Reading a nanobody interface on an S4 domain protein, one swap at a time

What does a binder do with Arg58? This positively charged residue sits on a strand of the target, an RNA-binding S4 domain-containing protein from Aestuariivirga, and several side chains of our nanobody reach it at once. Nearby lie two acids, Glu77 and Asp78, and a run of greasy residues: Ile45, Val54, Val56, Leu60, Leu79 and Ala80. So the site offers charge and grease side by side, and each swap below asks which one a given position should answer. Everything here, structures and outcomes alike, is a structural model's prediction: likely, but not verified by experiment.

The target's sequence: MDKWLVYARFVKHRSTATELVENGLVRLNSQRITKPAHALKPGDILTLNLPREVRVIRVLGEAEKRGPATQAQQLYEDLAPQPSHASAPENLGA

The starting nanobody: QVQLQESGGGLVQPGGSLRLSCAASGSISSFDDLGWYRQDPGKGRELVALIRSSGSTKYAGSVKGRFTISRDNAKNTVYLEMSSLKPEDTAVYYCNAVLRLSRYTYTQFWGQGTQVTVSS

Structure prediction before any mutation:
């Protein structure tokens, strides 16, 4: 999981991904996960409590490295509406 | 609780066609997305196709142009029409549905799977 979060470009460094998971800020299929090495498979849904937003994403694929942003975007799909859905999410304006 | 039941799998020769059906025990009109995934023994699970509540679709590159996902909200059923089948399409095919619980939370449901075997 921690490496995948880096490869999908949700965080820049693996240590940040490790902290996110260990601090209980990641849910996998609606369950809080604290093990950074927890496996992911296509079809899994992650809820990521990031500093400025909550992301709900579906895992679509795996990677062996952190590639360009266009390749990273192929690893997942957002399920929650983004800033337009978040036009009501006051975490950006508050 | 929503239950998903796949059907329509079977043995088919290369170049053949099958239509998979996924019947839901409840309404599918409120689901964020509906999809098909497949898994072959010794391989990881992979996405095959998604259809969103908007009607937009996404396909794996390996099946694009050969498979078509559709939904019938009145029948609470998702379909996967497969054509030009290849031996590498051999797998157990799983239906998946995502139900929106709130702006930030979802739950999902999986079917039991239906076997598709493409062999001469």
């Amino acid at each position: 999981m921690d490496k995948w979060l880096v490869y999908a470009r949700f965080v820049k460094h693996r240590s940040t991904a490790t902290e996110l998971v260990e601090n209980g800020l990641v849910r996998l299929n609606s369950q809080r996960i604290t093990k950074p090495a927890h496996a992911l498979k296509p079809g899994d849904i992650l809820t990521l409590n990031l500093p400025r937003e909550v992301r709900v994403i579906r895992v679509l694929g795996e990677a062996e490295k952190r590639g360009p942003a266009t390749q990273a975007q192929q690893l997942y799909e957002d399920l929650a509406p983004q800033p337009s859905h978040a036009s009501a999410p006051e975490n950006l304006g508050a | 609780q929503v239950q998903l039941q796949e059907s329509g799998g079977g043995l088919v020769q290369p170049g053949g066609s099958l239509r998979l059906s996924c019947a839901a025990s409840g309404s599918i009109s409120s689901f964020d997305d509906l999809g098909w995934y497949r898994q072959d023994p010794g391989k990881g699970r992979e996405l095959v196709a998604l259809i969103r509540s908007s009607g937009s679709t996404k396909y794996a590159g390996s099946v694009k142009g050969r498979f078509t996902i559709s939904r019938d909200n009145a029948k609470n059923t998702v379909y996967l029409e497969m054509s030009s089948l290849k031996p590498e399409d051999t797998a157990v095919y799983y239906c998946n549905a995502v139900l929106r619980l709130s702006r930030y939370t979802y739950t999902q449901f999986w079917g039991q799977g239906t076997q598709v075997t493409v062999s001469s």

Residues are numbered sequentially along each chain, not by an antibody scheme. In the starting model, the binder's Asp33, Tyr37, Leu50 and Asn96 all touch the target's Arg58. Each candidate is built on the running best and compared with it.

1. Suppose someone swapped in D33L + Y106F. Would that be an upgrade for binding? Yes, a large predicted upgrade, and both swaps carry forward. Asp33, in CDR1, forms a salt bridge with the target's Arg58 but also sits close to Glu77, a like charge; Leu33 packs on Leu79 instead. Tyr106, in CDR3, packs on Val56 and Ala80 and hydrogen-bonds the backbone of Leu79; Phe106 keeps the packing, adds Leu79 to it, and gives up that hydrogen bond. Perhaps nonpolar side chains simply suit these greasy neighbors better, though the pair can't be split into separate credits.

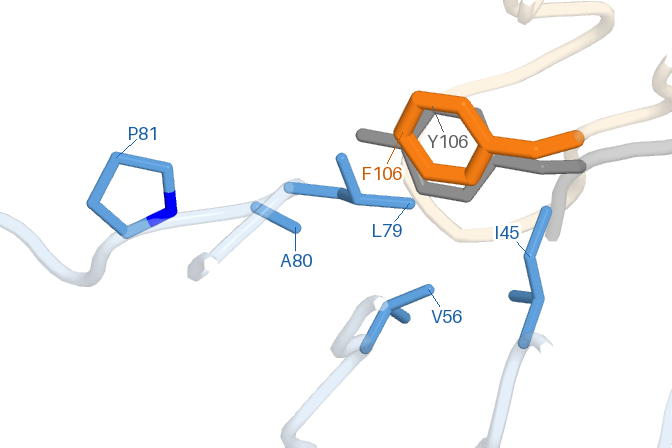
Close-up of Y106F, with the old side chain in gray, the new one in orange and the target's Ile45, Val56, Leu79, Ala80 and Pro81 in blue. In every panel, a dashed line is a polar contact in that particular model; the text goes by what most predictions agree on, which may be fewer bonds.

2. If we make Y104G, do we lose affinity? Yes, predicted affinity falls plainly, so the running best stays. Tyr104, in CDR3, packs on the target's Val54 and Val56. Glycine has no side chain to do that, and the model shows no lasting contact from it. Elsewhere, the binder's Asp32 picks up a hydrogen bond to Gln82 and Arg100 packs on Pro81, while Gln108 loses its hydrogen bond to the backbone of Gly43. The likely cause is the lost bulk against the two valines.

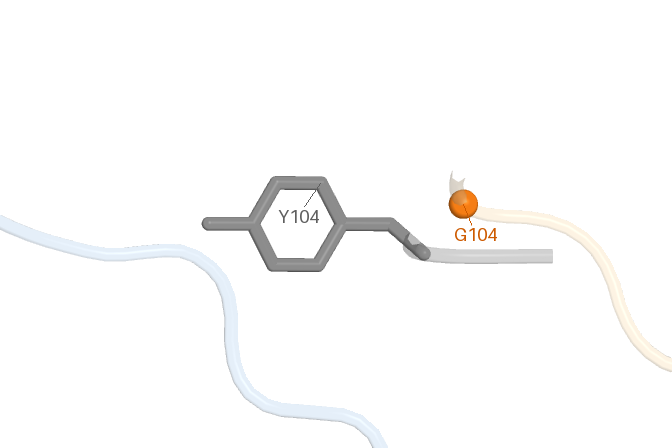
Close-up of Y104G, with the old binder laid onto the new pose and no target residue near enough to be drawn.

3. Would the L50F + Y104L variant outcompete the running best for the target? Yes, plausibly it would, by a plain predicted margin, and both swaps are kept. Position 50, in CDR2, packs on the target's Leu60 and Glu77 before and after; position 104 packs on Val54 and Val56 before and after. Elsewhere the binder's Arg45 gains a salt bridge with Asp44, and Lys58 loses one with Glu77. The contacts barely explain the gain. One possibility is that leucine, lacking tyrosine's polar hydroxyl, sits more comfortably against valines, but Phe50 may deserve the credit instead.

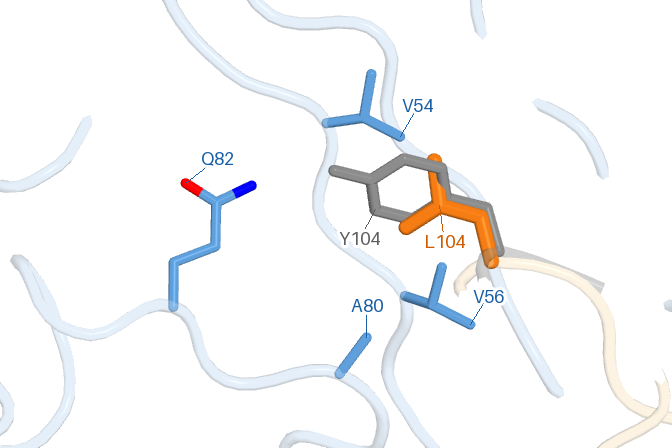
Close-up of Y104L beside the target's Val54, Val56, Ala80 and Gln82.

4. What does K58N + L104V do to the binder's affinity for the target? It lowers it, by a large predicted margin, and neither swap is kept. Lys58, in CDR2, packs its long side chain on the target's Leu60, and Leu104 packs on Val54 and Val56. For the variant, the model offers no dependable placement of either new residue, so there are no new contacts to compare. Both replacements are shorter, which may leave the target's surface less well covered. Which of the two matters more is not something this candidate can tell us.

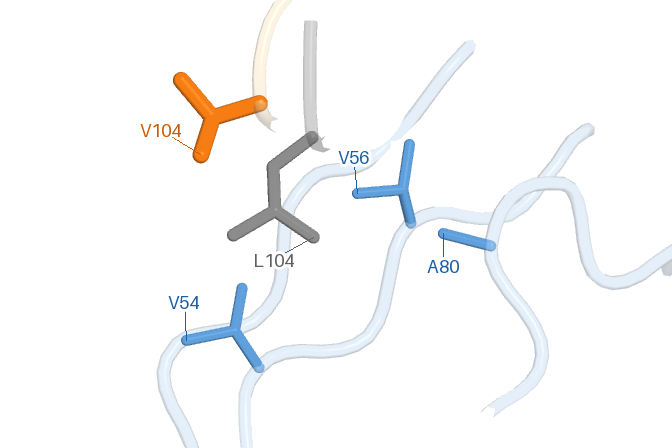
Close-up of L104V, laid onto the earlier design's pose, near the target's Val54, Val56 and Ala80.

5. Is binding to the target preserved, improved, or reduced following R52N + V98Y? Reduced, and by a lot, according to the prediction; the running best stands. Arg52, in CDR2, packs on the target's Glu77, forms a salt bridge with it, and hydrogen-bonds the backbone of Asp78. Val98, in CDR3, packs on Ile45. The model can't settle where the new side chains go. Asparagine carries no charge to pair with Glu77, which probably hurts, but the much larger tyrosine arrives at the same time, and the blame can't be divided.

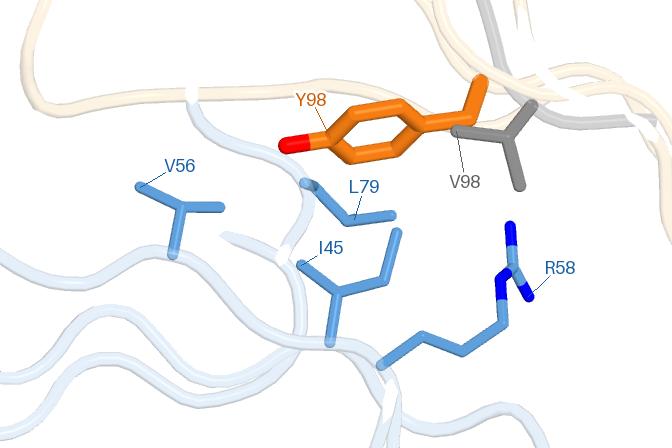
Close-up of V98Y near the target's Ile45, Val56, Arg58 and Leu79.

6. Assess whether the N96D + L104Q variant is likely to gain or lose affinity for the target. Likely to lose affinity, by a plain predicted step, so it is set aside. Asn96, in CDR3, hydrogen-bonds the target's Arg58, and Asp96 turns that into a salt bridge. Meanwhile Gln104 still packs on Val54 but no longer on Val56. Phe106 also stops packing on Leu79, and Gln108 loses its hydrogen bond to Arg58. Isn't a salt bridge supposed to help? Here it doesn't make up for the rest, perhaps because polar glutamine is a poor match for valines.

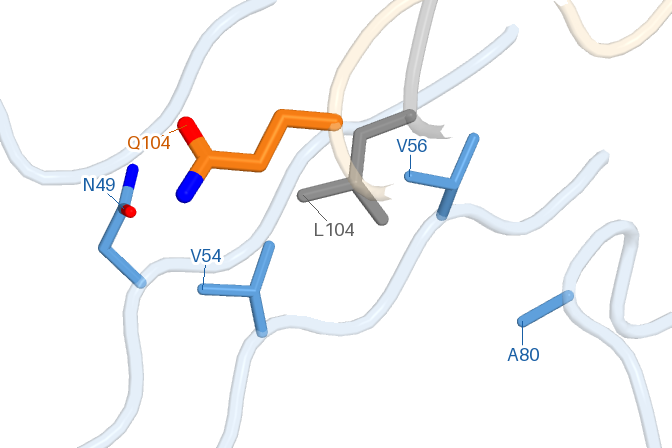
Close-up of L104Q near the target's Asn49, Val54, Val56 and Ala80.

7. Suppose someone swapped in F50L + Q108G. Would that be an upgrade for binding? No, a large predicted downgrade, and the running best is unchanged. Phe50 packs on the target's Leu60 and Glu77; Leu50 holds only Leu60. Gln108, in CDR3, hydrogen-bonds Asn29, Arg58 and the backbone of Gly43, and packs on Ile45; Gly108 is left with a faint touch on Ile45. Lys58 does regain a salt bridge with Glu77. Glycine has no side chain to replace glutamine's polar contacts, a likely part of the loss, though F50L may add to it.

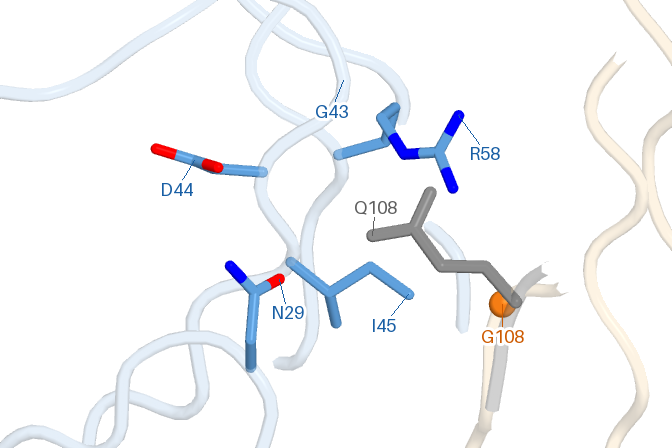
Close-up of Q108G near the target's Asn29, Gly43, Asp44, Ile45 and Arg58.

8. If we make R52K + K58T, do we lose affinity? Yes, the prediction has affinity falling plainly, and neither swap is carried forward. Lys52 keeps the salt bridge with the target's Glu77, but the packing there and the hydrogen bond to the backbone of Asp78 disappear. Lys58 had packed on Leu60; Thr58 finds nothing stable to hold. Threonine is shorter, so it may simply not cover Leu60. How much of the drop belongs to each position remains open.

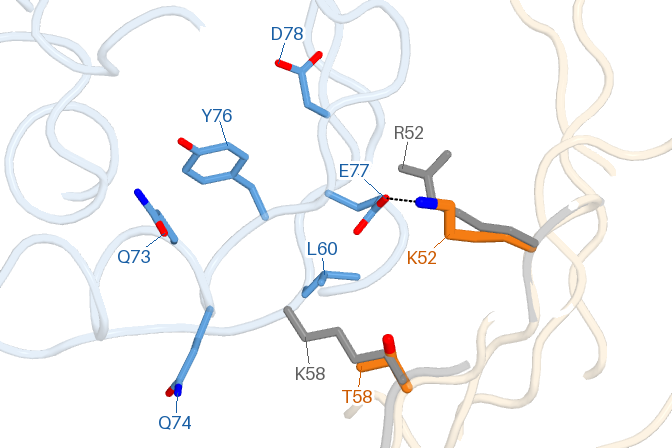
Close-up of R52K and K58T near the target's Leu60, Gln73, Gln74, Tyr76, Glu77 and Asp78.

9. Would the D32T + V98Y variant outcompete the running best for the target? No, plausibly it would lose, and by a large predicted margin, so nothing changes. Asp32, in CDR1, only grazes the target's Leu79, so there is little contact there to give up. Val98 packs on Ile45. Neither Thr32 nor Tyr98 gets a trustworthy position in the model. Tyrosine is far bulkier than valine and may not be accommodated beside Ile45, but with two swaps at once that stays a suspicion.

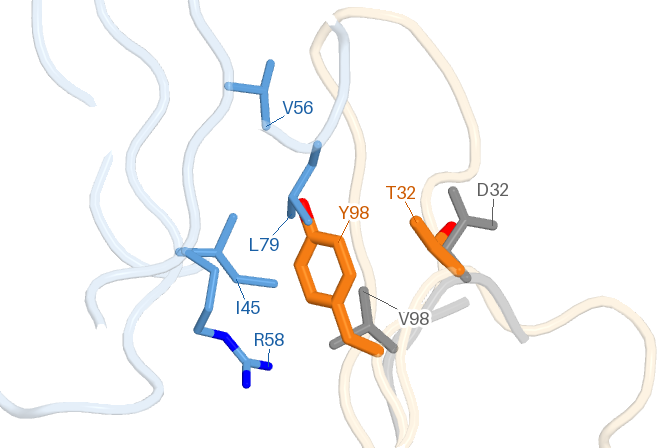
Close-up of V98Y and D32T, laid onto the earlier design's pose, near the target's Ile45, Val56, Arg58 and Leu79.

10. What does L104P + Q108L do to the binder's affinity for the target? It lowers it, with a large predicted drop, and the running best holds its place. Leu104 packs on the target's Val54 and Val56. Gln108 hydrogen-bonds Asn29, Arg58 and the backbone of Gly43 while packing on Ile45. The model is unsure where either replacement sits. Leucine can't form glutamine's side-chain hydrogen bonds, which probably counts against it, yet the proline, a rigid residue in a loop, could matter just as much.

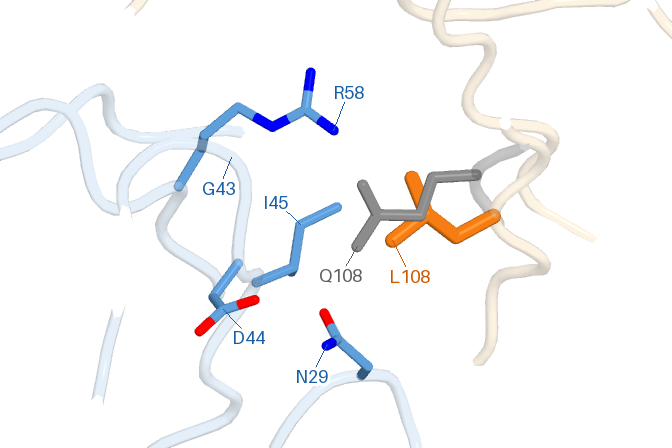
Close-up of Q108L near the target's Asn29, Gly43, Asp44, Ile45 and Arg58.

11. Is binding to the target preserved, improved, or reduced following K58T? Reduced, and the predicted loss is large, so Lys58 stays. This swap stands alone, so the effect is its own. Lys58 packs on the target's Leu60, and Thr58 makes no lasting contact. The binder's Arg52 suffers too: it stops packing on Glu77 and drops its hydrogen bond to the backbone of Asp78. The shorter side chain probably leaves Leu60 uncovered. Why the loss looks larger here than when R52K comes along as well, the contacts don't say.

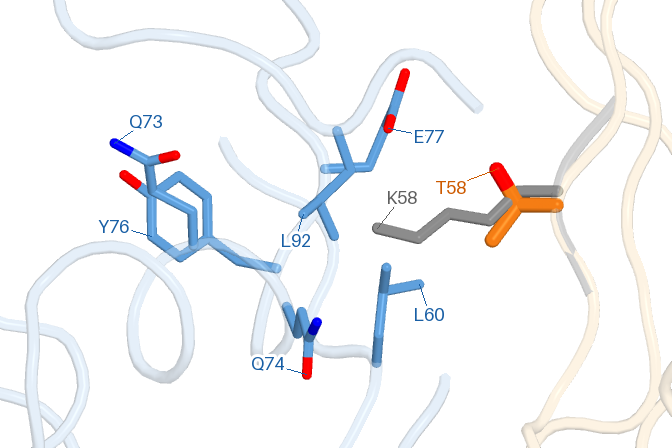
Close-up of K58T near the target's Leu60, Gln73, Gln74, Tyr76, Glu77 and Leu92.

12. Assess whether the R100K variant is likely to gain or lose affinity for the target. Likely neither; predicted affinity is about the same, and the running best keeps its arginine. Arg100, in CDR3, hydrogen-bonds the backbone of the target's Leu79. Lys100 keeps the positive charge but makes no stable contact. That a hydrogen bond can vanish at so little predicted cost suggests that it contributes little.

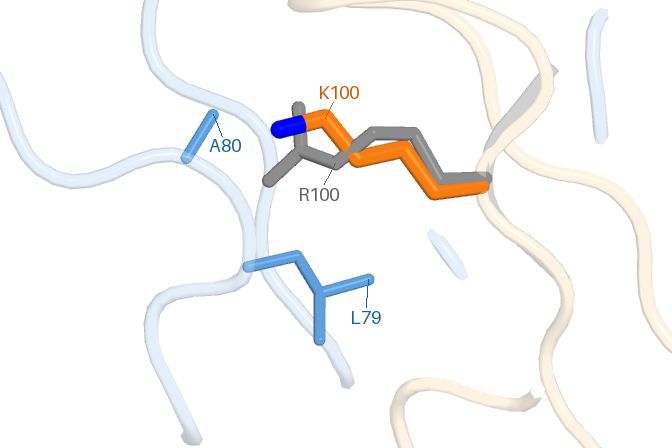
Close-up of R100K near the target's Leu79 and Ala80.

13. Suppose someone swapped in L33V + N96Y. Would that be an upgrade for binding? No, a large predicted downgrade, and both swaps are dropped. Leu33 packs on the target's Leu79, and Asn96 hydrogen-bonds Arg58. The model commits to no placement for Val33 or Tyr96. Valine is still greasy, only smaller, whereas tyrosine is much larger than asparagine and may crowd the space near Arg58. That is a guess from size alone, and the two effects remain tangled.

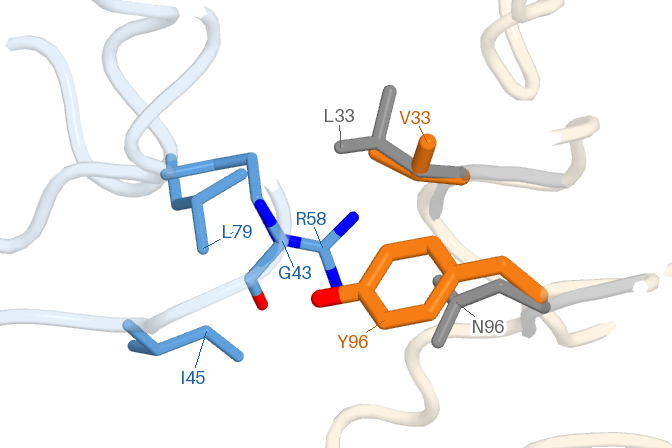
Close-up of L33V and N96Y, laid onto the earlier design's pose, near the target's Gly43, Ile45, Arg58 and Leu79.

14. If we make D32E + R100Q, do we lose affinity? No, predicted affinity is kept, at about the same level, and the running best stays as it is. Asp32 merely brushes the target's Leu79, and Glu32 makes no lasting contact. Arg100 gives up its hydrogen bond to the backbone of Leu79, and Gln100 finds no substitute. Glutamate preserves the negative charge at position 32, so little changes there, and position 100 again seems to carry little weight.

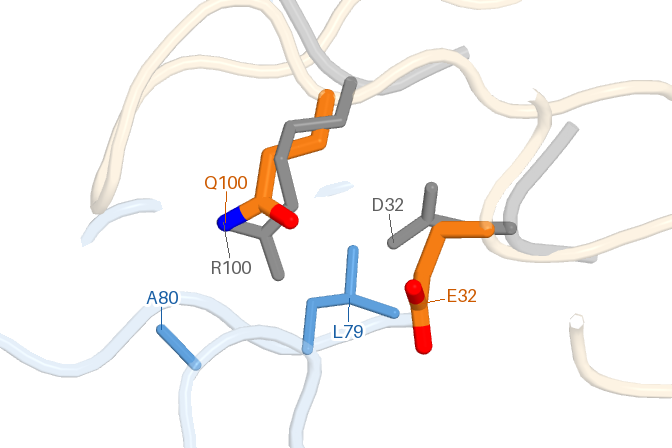
Close-up of R100Q and D32E near the target's Leu79 and Ala80.

15. Would the D32R variant outcompete the running best for the target? Yes, plausibly it would, by a plain predicted margin, and Arg32 joins the running best. Where Asp32 scarcely meets the target's Leu79, Arg32 packs on it, forms a salt bridge with Glu77, and hydrogen-bonds the backbone of Asp78 and Leu79. Leu33 now packs on Glu77 too. In exchange, the binder's Arg45 loses its salt bridge with Asp44, and Arg52 its hydrogen bond to the backbone of Asp78. A positive charge probably suits this acidic corner better than a negative one.

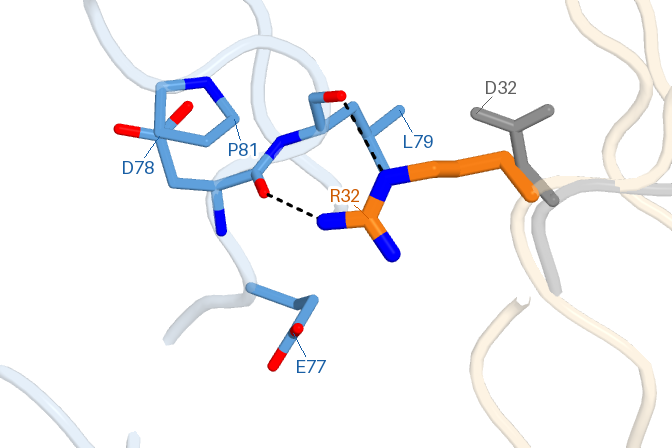
Close-up of D32R near the target's Glu77, Asp78, Leu79 and Pro81.

16. What does L104Y + Q108D do to the binder's affinity for the target? It lowers it, by a plain predicted step, so both positions stay as they were. Tyr104 packs on the target's Val54 and Val56, just as Leu104 does. Asp108 still packs on Ile45 and gains a salt bridge with Arg58, but the hydrogen bonds to Asn29 and the backbone of Gly43 are gone. Arg100 also loses its hydrogen bond to the backbone of Leu79. The shorter aspartate may trade too many polar contacts for one charge pair, though L104Y could share the blame.

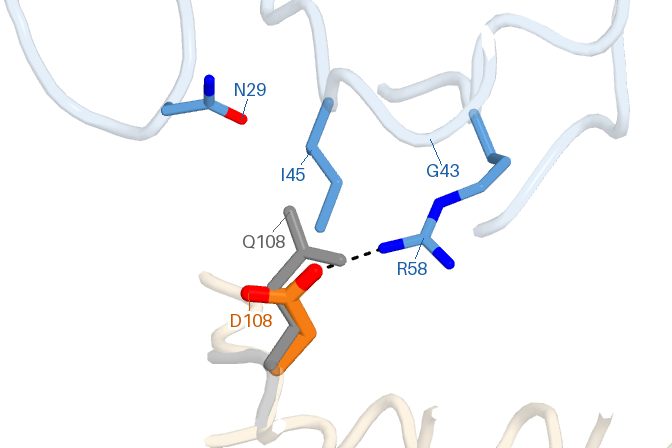
Close-up of Q108D near the target's Asn29, Gly43, Ile45 and Arg58.

17. Is binding to the target preserved, improved, or reduced following L33W + N96D? Reduced, with a large predicted loss, and the running best survives. Leu33 packs on the target's Arg58, Glu77 and Leu79; Trp33 packs on Arg58, Glu77 and Leu60, leaving Leu79. Asp96 swaps a hydrogen bond to Arg58 for a salt bridge, and Val98 now packs on Arg58 too. Yet Tyr37 loses its hydrogen bond to Arg58, and Gln108 loses one to the backbone of Gly43. Tryptophan's bulk may be disturbing its neighbors, but the pairing hides which swap costs more.

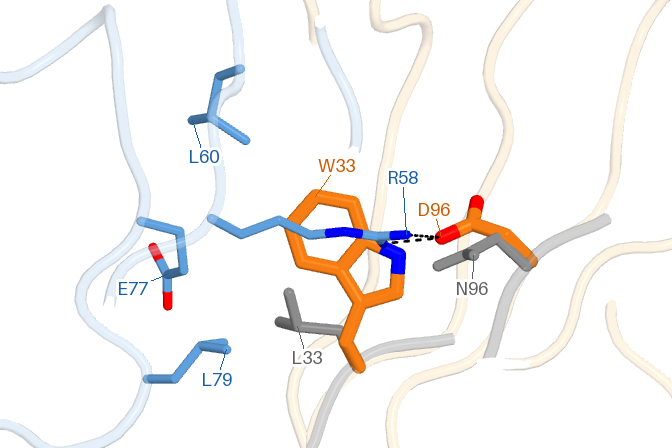
Close-up of L33W and N96D near the target's Arg58, Leu60, Glu77 and Leu79.

18. Assess whether the N96P + F106M variant is likely to gain or lose affinity for the target. Likely to lose affinity, by a large predicted margin, so neither swap is kept. Asn96 hydrogen-bonds the target's Arg58; Pro96 does little more than skim Ile45. Phe106 packs on Val56, Leu79 and Ala80; Met106 packs on Arg55 and Ala80. The binder also settles in a different pose, so the contacts can't be matched one to one. Proline's side chain can't form asparagine's hydrogen bond, a plausible part of the loss.

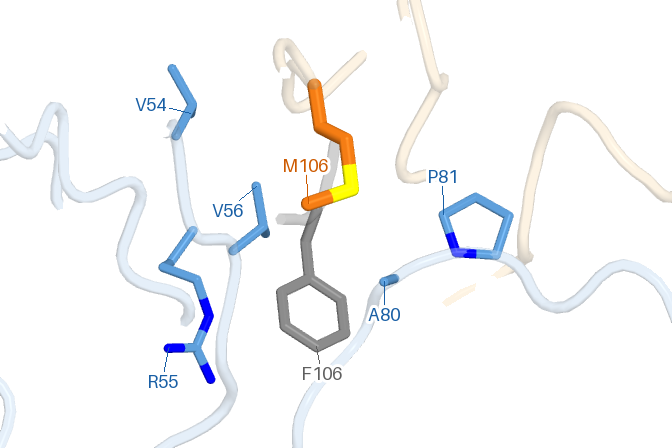
Close-up of F106M, with the old binder laid onto the new pose, near the target's Val54, Arg55, Val56, Ala80 and Pro81.

19. Suppose someone swapped in R32K. Would that be an upgrade for binding? No, more of a wash: predicted affinity is about the same, and Arg32 stays. Arg32 has its salt bridge with the target's Glu77, its hydrogen bonds to the backbone of Asp78 and Leu79, and its packing on Leu79. Lys32 shows only the packing. The contacts alone would suggest a loss, so they don't explain the tie; perhaps a positive charge near these acids is enough.

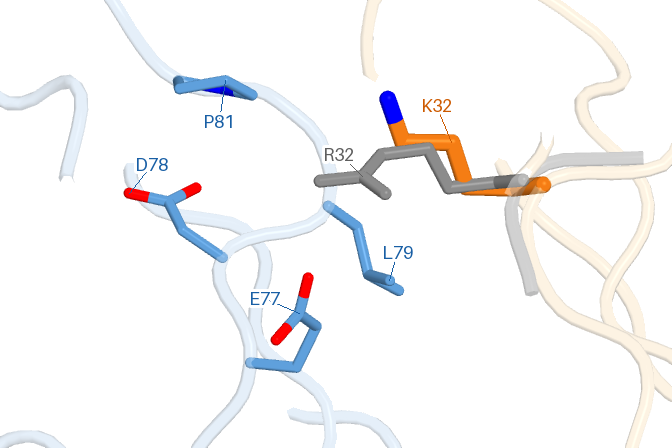
Close-up of R32K near the target's Glu77, Asp78, Leu79 and Pro81.

So where does the running best end up? It is the candidate from the fifteenth question, which carries D32R, D33L, L50F, Y104L and Y106F, and its predicted affinity is far better than the starting design's.

The final nanobody: QVQLQESGGGLVQPGGSLRLSCAASGSISSFRLLGWYRQDPGKGRELVAFIRSSGSTKYAGSVKGRFTISRDNAKNTVYLEMSSLKPEDTAVYYCNAVLRLSRLTFTQFWGQGTQVTVSS

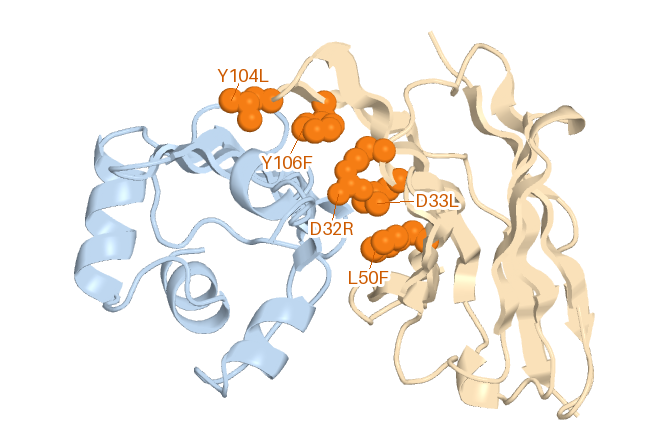
The whole final complex, with the target in pale blue, the binder in pale orange and the side chains that differ from the start shown as orange spheres.

What, then, does this target want from a binder? The predictions favor grease against its greasy strip. Position 104 does best with leucine beside Val54 and Val56: glycine alone costs affinity, and the other replacements do worse too, though always in company. Phenylalanine at 106 and leucine at 33 arrive together in a large gain, and later changes at either position come with large losses, again never alone. Phenylalanine at 50 looks favorable over Leu60 with similar caution.

Near Glu77 and Asp78, the predictions favor positive charge. Arginine at 32 is a clear gain over aspartate, and lysine does about as well. Arg52 also pairs with Glu77, and both candidates that change it lose, each with a second swap. Lys58 is the firmest single lesson: threonine in its place is costly by itself, so a long side chain over Leu60 seems worth keeping.

Around Arg58, the predictions favor polar, uncharged partners: Asn96 and Gln108. Aspartate at either one gains a salt bridge, yet every candidate containing it does worse, always with another swap present. Val98, beside Ile45, is best left small, since both candidates with tyrosine there fall far, also in company. Position 100 looks forgiving. What to avoid, then, is trimming the side chains that cover the grease, crowding Ile45, and trusting a new salt bridge to pay for the contacts lost around it.